Reshaping a minibinder against a PadR family regulator

A tryptophan sits on a strand at one side of this binding site, offering a broad ring to pack against. Nearby, the target's helices present two glycines, a tyrosine, a proline and a leucine, with arginines alongside. The target is a PadR family transcriptional regulator from Actinomycetes, and the minibinder has 65 residues.

Target: MDSDRRAQWLRGVLAPCVLALLARRESYGYELARELAAAGLGEIPGGTLYPLLLRLERDHLVESVWREGTTGPARKYYRATTAGRRALRELTADWEVFSRGVASILGKGQA

Starting binder: MEIVFYDKNGTPEAELGTDDEGDRFLLYFDENGLPLAAKFLDEDEKDIVRVYRELLAEVKEAAKQ

A model of the two together, with the target as the first chain:
Amino acid sequence: MDSDRRAQWLRGVLAPCVLALLARRESYGYELARELAAAGLGEIPGGTLYPLLLRLERDHLVESVWREGTTGPARKYYRATTAGRRALRELTADWEVFSRGVASILGKGQA
Amino acid sequence: MEIVFYDKNGTPEAELGTDDEGDRFLLYFDENGLPLAAKFLDEDEKDIVRVYRELLAEVKEAAKQ
């Protein structure tokens, strides 16, 4: 996928993706970037990912704590709050409806 | 506009940026140049040096744990 197109499409969905990862287990920024890349979403710059984490925390959808690293530096871990898990359920339902609509229209263009 | 601050060895130490909603932020990097922590600048905290010092203090305090 073209990297510019990927970035444009991600603007609207990266926050739900990050929130979903943090709802599964707490994590830190570097690990989140690696998980997003492994899912095929490309390399997410720190200048994109970290302000997103700050916004989620400001909105009380995630919370953070510093943890001492076993073999590396101390890292700021994030996890979804109860409000964050509730928001994730709504966002996921909205995405399912939205993505089906997009797929329906794009499928018509192939006919 | 992005502004990158470097340490004495030429490794990125911090970045001043603006997110997609227009909020300015400071991003701090570890000794390997990898992002580690960030903090928003708000309307009343226009002193980048002070915000940078606060973020560095937070990182250093965490490292003492």

Every structure and binding effect described here is a computational prediction, not a measurement. Edited residues always belong to the binder, and the residues they touch belong to the target. Each mutant is made from the current lead, initially the starting binder.

The first mutant has asparagine in place of Asp19, glutamate in place of Ala37 and arginine in place of Ala38. Asp19 touches Pro51 and pairs with Arg55, Ala37 meets Trp66, and Ala38 meets Tyr50 and Leu54. After these edits, the binder is predicted to hold on far more loosely. No reliable complex emerges, perhaps because a salt bridge disappears while long charged chains crowd nonpolar surface.

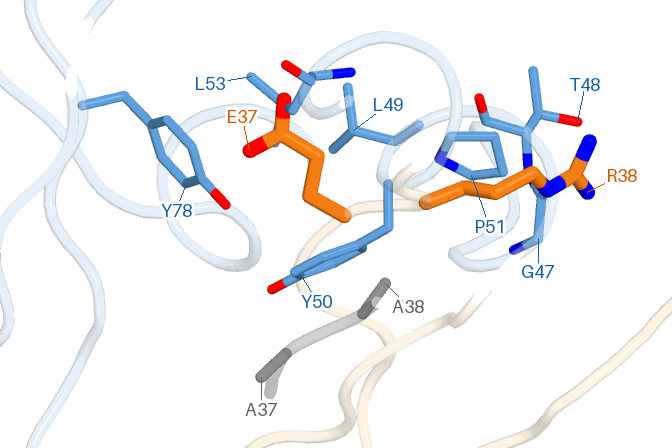
Arg38 and Glu37, overlaid on the earlier pose near the target's Tyr50 and Pro51, with old side chains gray, new ones orange and target residues blue. Each close-up shows one of several predicted models, with close polar atoms joined by dashes; the discussion ignores those that don't recur across predictions.

Next come asparagine in place of Asp23, proline in place of Leu27 and lysine in place of Phe40. The originals meet Arg58, Gly46 and Tyr50, and Leu54 and Arg55, respectively. Predicted binding is judged far worse, and the pose is uncertain. Proline may disrupt the strand, and lysine brings positive charge toward arginines.

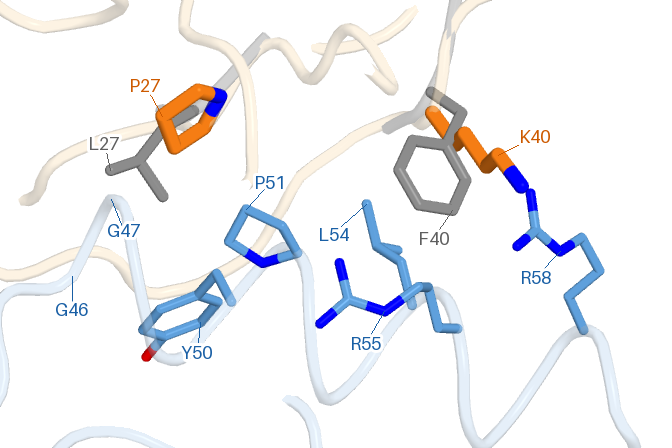
Pro27 and Lys40, overlaid on the earlier pose near the target's Tyr50, Leu54 and Arg55.

Now take valine in place of Phe25, methionine in place of Ala62 and histidine in place of Gln65. Phe25 covers Gly47 and Pro51, Ala62 meets Trp66, and Gln65 grazes Glu68. The computed verdict is strongly unfavorable, with no dependable pose. Glycine leaves room for a flat ring to lie close, and valine probably cannot fill that space.

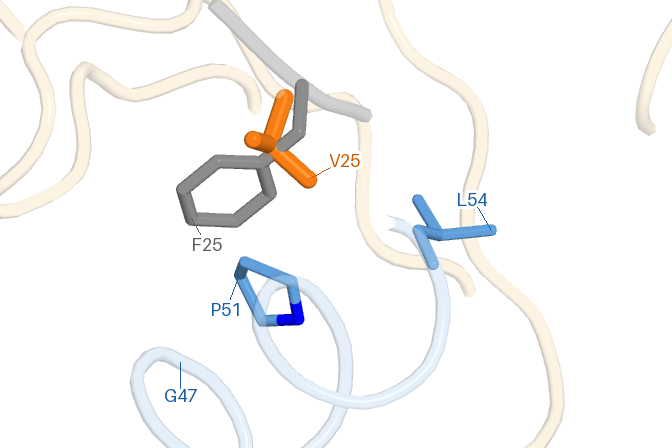
Valine in place of Phe25, beside the target's Gly47 and Pro51.

Another mutant has glutamine in place of Met1, which makes no lasting contact, and asparagine in place of Asp23, the partner of Arg58. I'd call it a predicted winner, and it becomes the current lead. Gln1 stays clear of the target, and Asn23 only brushes Arg55 and Arg58. The binder's Ala38 loses Tyr50, and its Glu58 loses a salt bridge to Lys76. These changes do not explain the gain, though Asp23's charge appears dispensable.

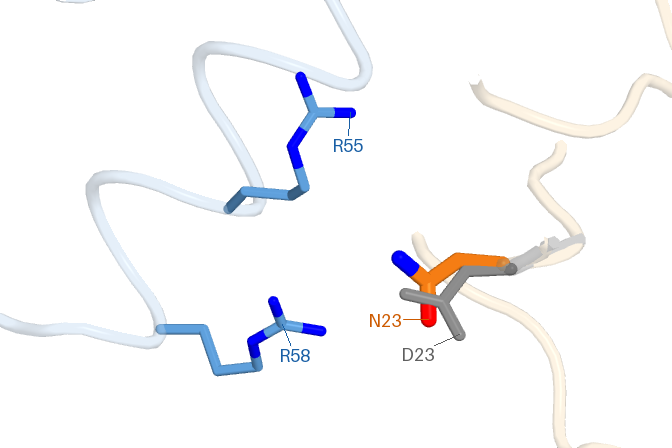
Asparagine in place of Asp23, near the target's Arg55 and Arg58.

Consider methionine in place of Pro35, phenylalanine in place of Leu36 and methionine in place of Lys64. Pro35 rests on Gly46 and Tyr50, with a backbone hydrogen bond to the tyrosine. Leu36 skims Trp66 and its surroundings, and Lys64 has no partner. The modelled hold is far looser. Yet Met35 keeps the old contacts and Phe36 settles against Trp66. Contacts do not account for this, but losing proline's rigidity might.

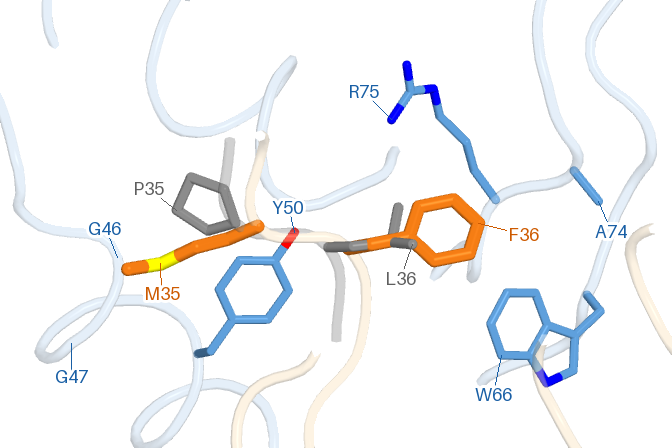
Met35 and Phe36, near the target's Gly46, Tyr50 and Trp66.

The next edits are leucine in place of Phe25, over Gly47 and Pro51, and arginine in place of the noncontacting Lys64. Computed binding comes out much worse, without a trustworthy pose. Since the lysine edit is conservative, suspicion falls on losing the ring.

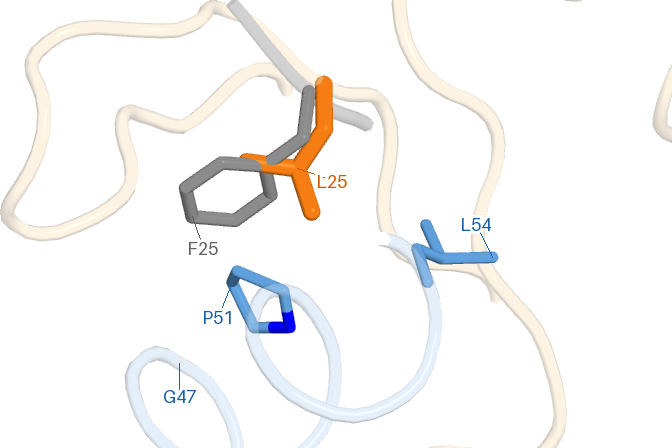
Leucine in place of Phe25, beside the target's Gly47 and Pro51.

Now come glutamate in place of Asp19, threonine in place of Asn23 and threonine in place of Phe25. The first two originals lie by Arg55, and the ring lies on Gly47 and Pro51. The predicted verdict is heavily unfavorable, and the placement is unresolved. Threonine likely covers too little, while glutamate keeps the charge but may overreach.

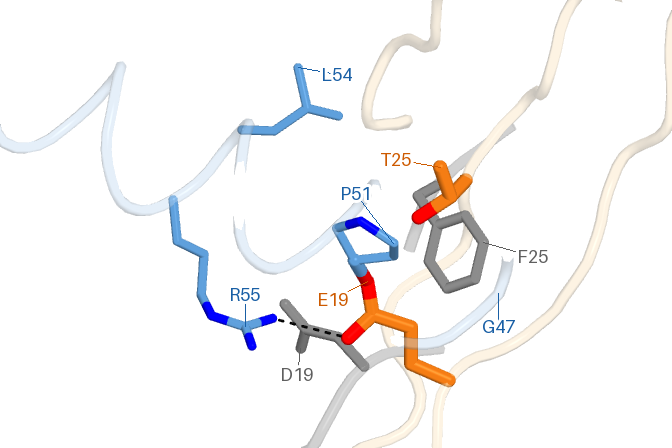
Glu19 and Thr25, near the target's Gly47, Pro51 and Arg55.

Try methionine in place of Ala38, leucine in place of Phe40 and leucine in place of Lys64. Ala38 touches Leu54, Phe40 spans Pro51, Leu54 and Arg55, and Lys64 is free. I'd call this a clear loser by a large predicted margin. No firm pose is found. Methionine may overfill a tight spot, and leucine lacks the ring's breadth.

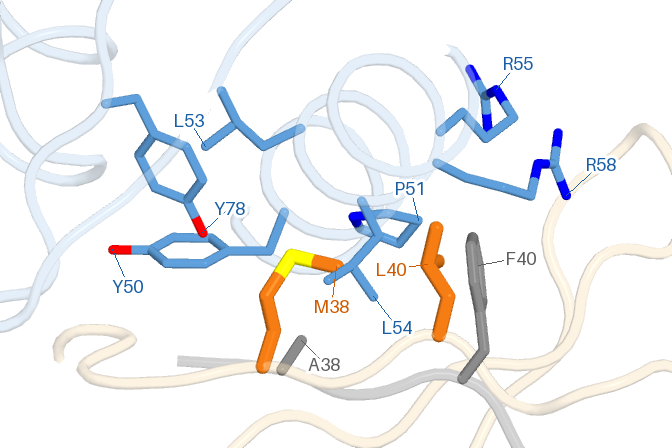
Leu40 and Met38, overlaid on the earlier pose near the target's Tyr50, Leu54 and Arg55.

A related mutant has methionine in place of Ala37, which meets Trp66, valine in place of Phe40, which lies across Leu54 and its neighbors, and leucine in place of the free Lys64. Its expected grip is far weaker, with no settled arrangement. Valine plausibly leaves a gap, although the other edits may contribute.

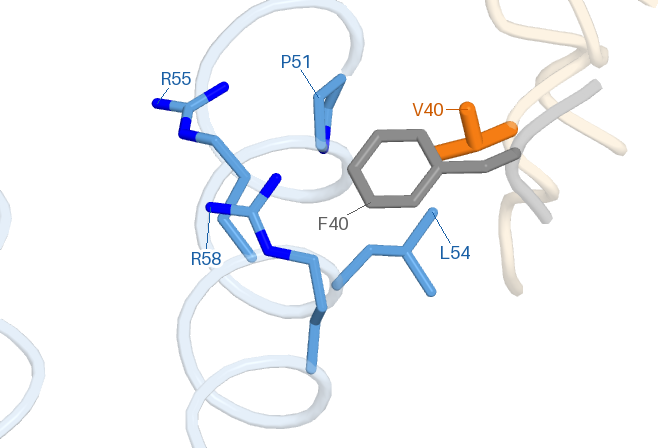
Valine in place of Phe40, near the target's Pro51, Leu54 and Arg55.

Next are tyrosine in place of Phe40, on the same patch around Leu54, and asparagine in place of Ala62, against Trp66. Predicted binding is judged far poorer, and the pose is doubtful. The ring survives, but both edits add polar groups that may be costly to bury.

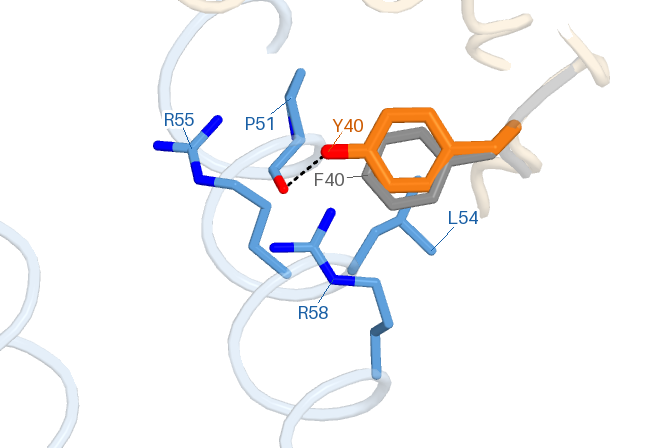
Tyrosine in place of Phe40, near the target's Leu54, Arg55 and Arg58.

Take alanine in place of Pro35, glutamate in place of Ala62 and arginine in place of Lys64. The proline touches Gly46 and Tyr50, the alanine touches Trp66, and the lysine touches nothing steadily. The computed verdict is unfavorable. Ala35 keeps its packing and hydrogen bond with Tyr50 but loses Gly46, while Glu62 still reaches Trp66. A looser loop could be responsible, as could charge beside the tryptophan.

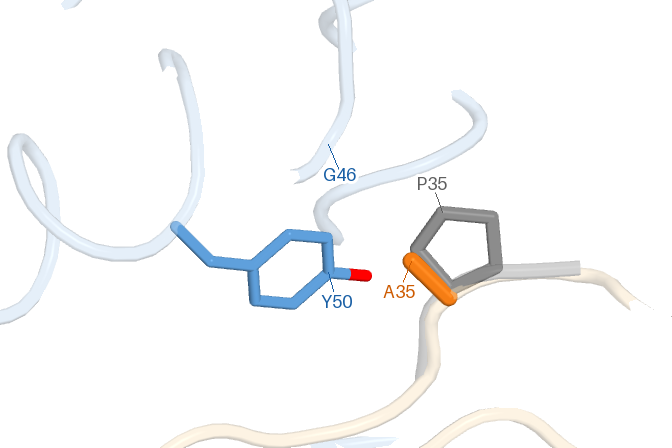
Alanine in place of Pro35, beside the target's Gly46 and Tyr50.

Then come isoleucine in place of Phe25, over Gly47 and Pro51, and serine in place of Ala62, on Trp66. I'd call the pair a heavy loser for predicted binding. No convincing complex forms, again suggesting that a branched chain substitutes poorly for the flat ring.

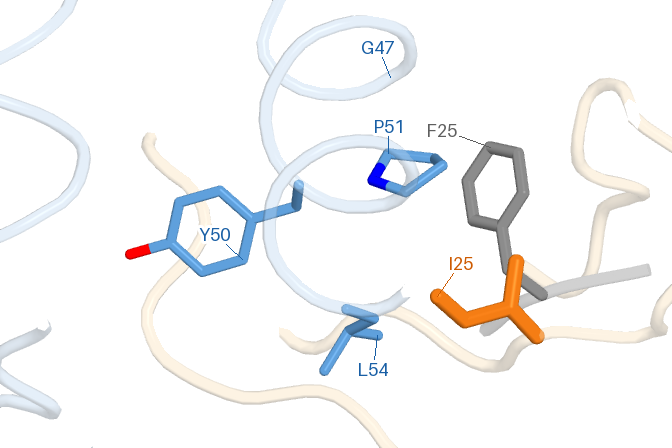
Isoleucine in place of Phe25, near the target's Gly47 and Pro51.

Another mutant has lysine in place of Leu27, which lies on Gly46 and Tyr50, and alanine in place of the unpartnered Lys64. It is predicted to hold far less tightly. Lys27 keeps only Tyr50, and the binder's Pro35 loses Gly46 and trades its hydrogen bond from Tyr50 to Arg75. Charge on this nonpolar patch seems to displace the neighboring loop.

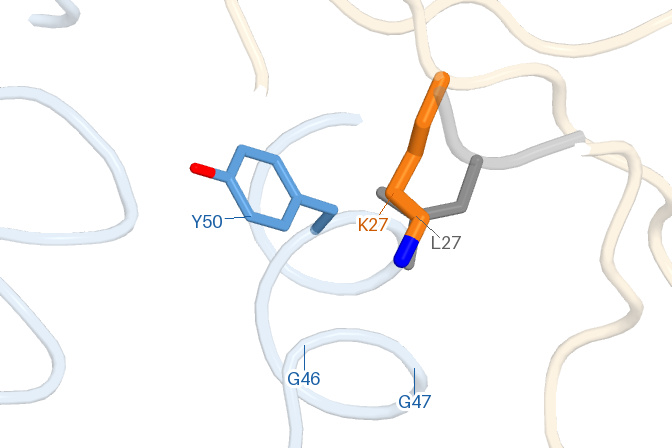
Lysine in place of Leu27, beside the target's Gly46 and Tyr50.

Now consider arginine in place of Glu15, lysine in place of Asn23 and lysine in place of Phe25. Glu15 grazes Gly47, Asn23 grazes Arg55 and Arg58, and Phe25 covers Gly47 and Pro51. Modelled binding is judged far worse, with no reliable pose. Besides removing the ring, these edits probably repel the target's arginines.

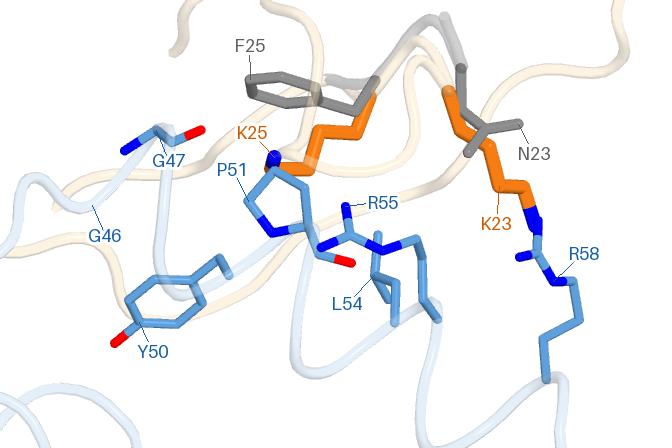
Lys25 and Lys23, overlaid on the earlier pose near the target's Pro51, Arg55 and Arg58.

Next are aspartate in place of Glu15, alanine in place of Asp19 and isoleucine in place of Pro35. The originals brush Gly47, pair with Arg55, and rest on Gly46 and Tyr50, respectively. The predicted verdict is sharply unfavorable, and the pose is uncertain. Losing the salt bridge and the proline could each matter.

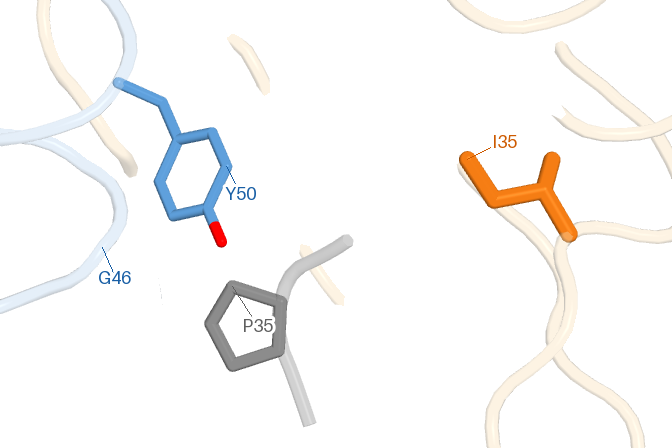
Ile35, overlaid on the earlier pose beside the target's Gly46 and Tyr50.

Take aspartate in place of Glu21, which pairs with Arg55 and Arg58, and glutamate in place of Leu27, on Gly46 and Tyr50. I'd call this a loser by a wide computed margin. Asp21 makes no lasting contact, apparently being too short. Glu27 keeps Tyr50 but loses Gly46, as lysine does, suggesting that neither charge suits this position.

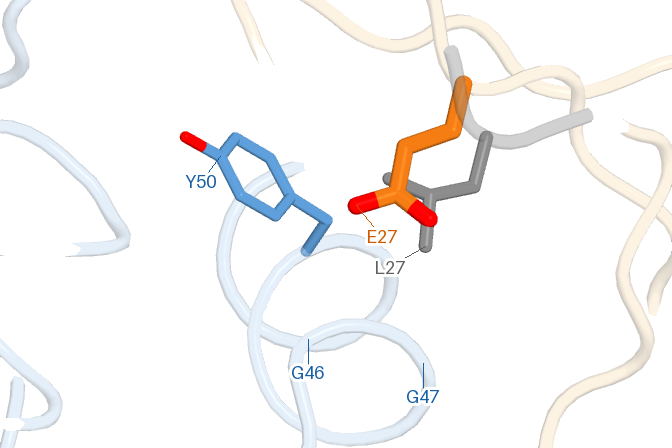
Glutamate in place of Leu27, beside the target's Gly46 and Tyr50.

A further mutant has aspartate in place of Leu34, alanine in place of Lys39 and tyrosine in place of Phe40. Leu34 meets Tyr30, Lys39 grazes Leu54, and Phe40 spans Pro51, Leu54 and Arg55. The predicted hold is much looser. Tyr40 gives up Pro51 but reaches Arg58 and hydrogen bonds to Arg55's backbone, while Ala39 still grazes Leu54. Asp34 abandons Tyr30, and that lost nonpolar contact may outweigh the new bond.

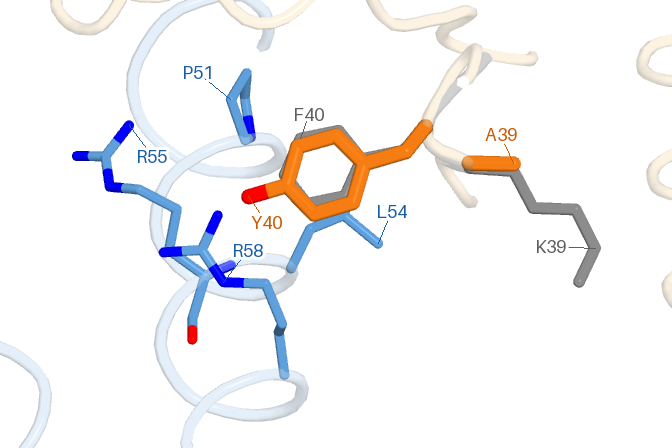
Tyr40 and Ala39, near the target's Leu54, Arg55 and Arg58.

Now come isoleucine in place of Val4, arginine in place of Lys39 and proline in place of Val49. Of the originals, only Lys39 reaches the target, lightly at Leu54. Predicted binding is judged better, and this becomes the current lead. The edited positions gain no contacts, but the binder's Ala38 regains Tyr50 and its Glu58 regains Lys76. Those also return in the preceding mutant, so an effect on the binder's own fold seems a likelier explanation.

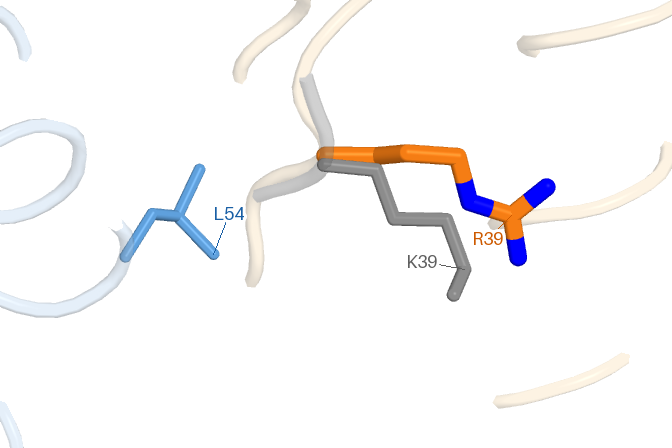
Arginine in place of Lys39, beside the target's Leu54.

Consider methionine in place of Glu13, valine in place of Leu36 and asparagine in place of Ala37. Glu13 has no steady partner, Leu36 skims Tyr50 and Pro73 through Arg75, and Ala37 rests on Trp66. The computed verdict is favorable, and this mutant takes over as the current lead. Met13 stays clear, and Val36 brushes Tyr50 and Trp66. Asn37 keeps Trp66 and hydrogen bonds to Lys76, while the binder's Glu58 loses both. A compact amide may serve these two residues well, though no edit is isolated.

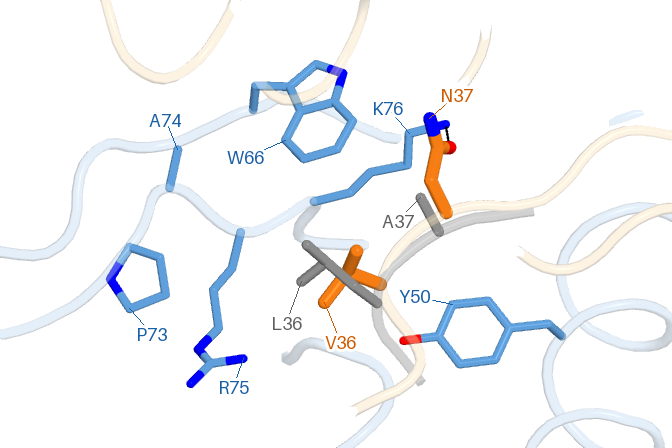
Val36 and Asn37, near the target's Tyr50, Trp66 and Lys76.

That mutant is the best overall, predicted to bind far better than the start, with a confidently modelled interface. It carries Gln1, Ile4, Met13, Asn23, Val36, Asn37, Arg39 and Pro49.

Final binder: QEIIFYDKNGTPMAELGTDDEGNRFLLYFDENGLPVNARFLDEDEKDIPRVYRELLAEVKEAAKQ

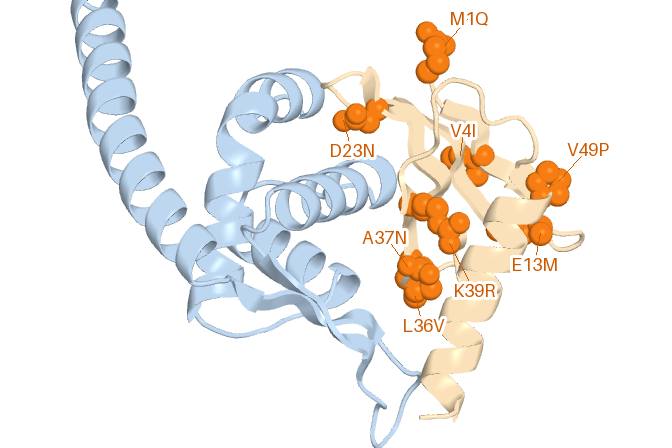
The whole final complex, with the target pale blue, the binder pale orange and side chains that differ from the start as orange spheres.

Because edits always come in groups, the lessons for single positions are inferences. The predictions favor a nonpolar center: the binder's Phe25 over the target's Gly47 and Pro51, Phe40 across Pro51, Leu54 and Arg55, Leu27 on Gly46 and Tyr50, and a small Ala38 against Tyr50 and Leu54. The binder's Pro35 offers a backbone hydrogen bond to the target's Tyr50, and Leu34 covers Tyr30.

At the edge, they favor the binder's Asp19, Asp20 and Glu21 facing the target's Arg11, Arg55 and Arg58, while binder position 23 can be neutral. The target's Trp66 is well served by the binder's Val59, Ala62 and Asn37, the last also reaching Lys76. The predictions argue against replacing either phenylalanine or Pro35, putting charge at binder positions 27 or 34, enlarging Ala38 or Ala62, and aiming positive side chains at the target's arginines.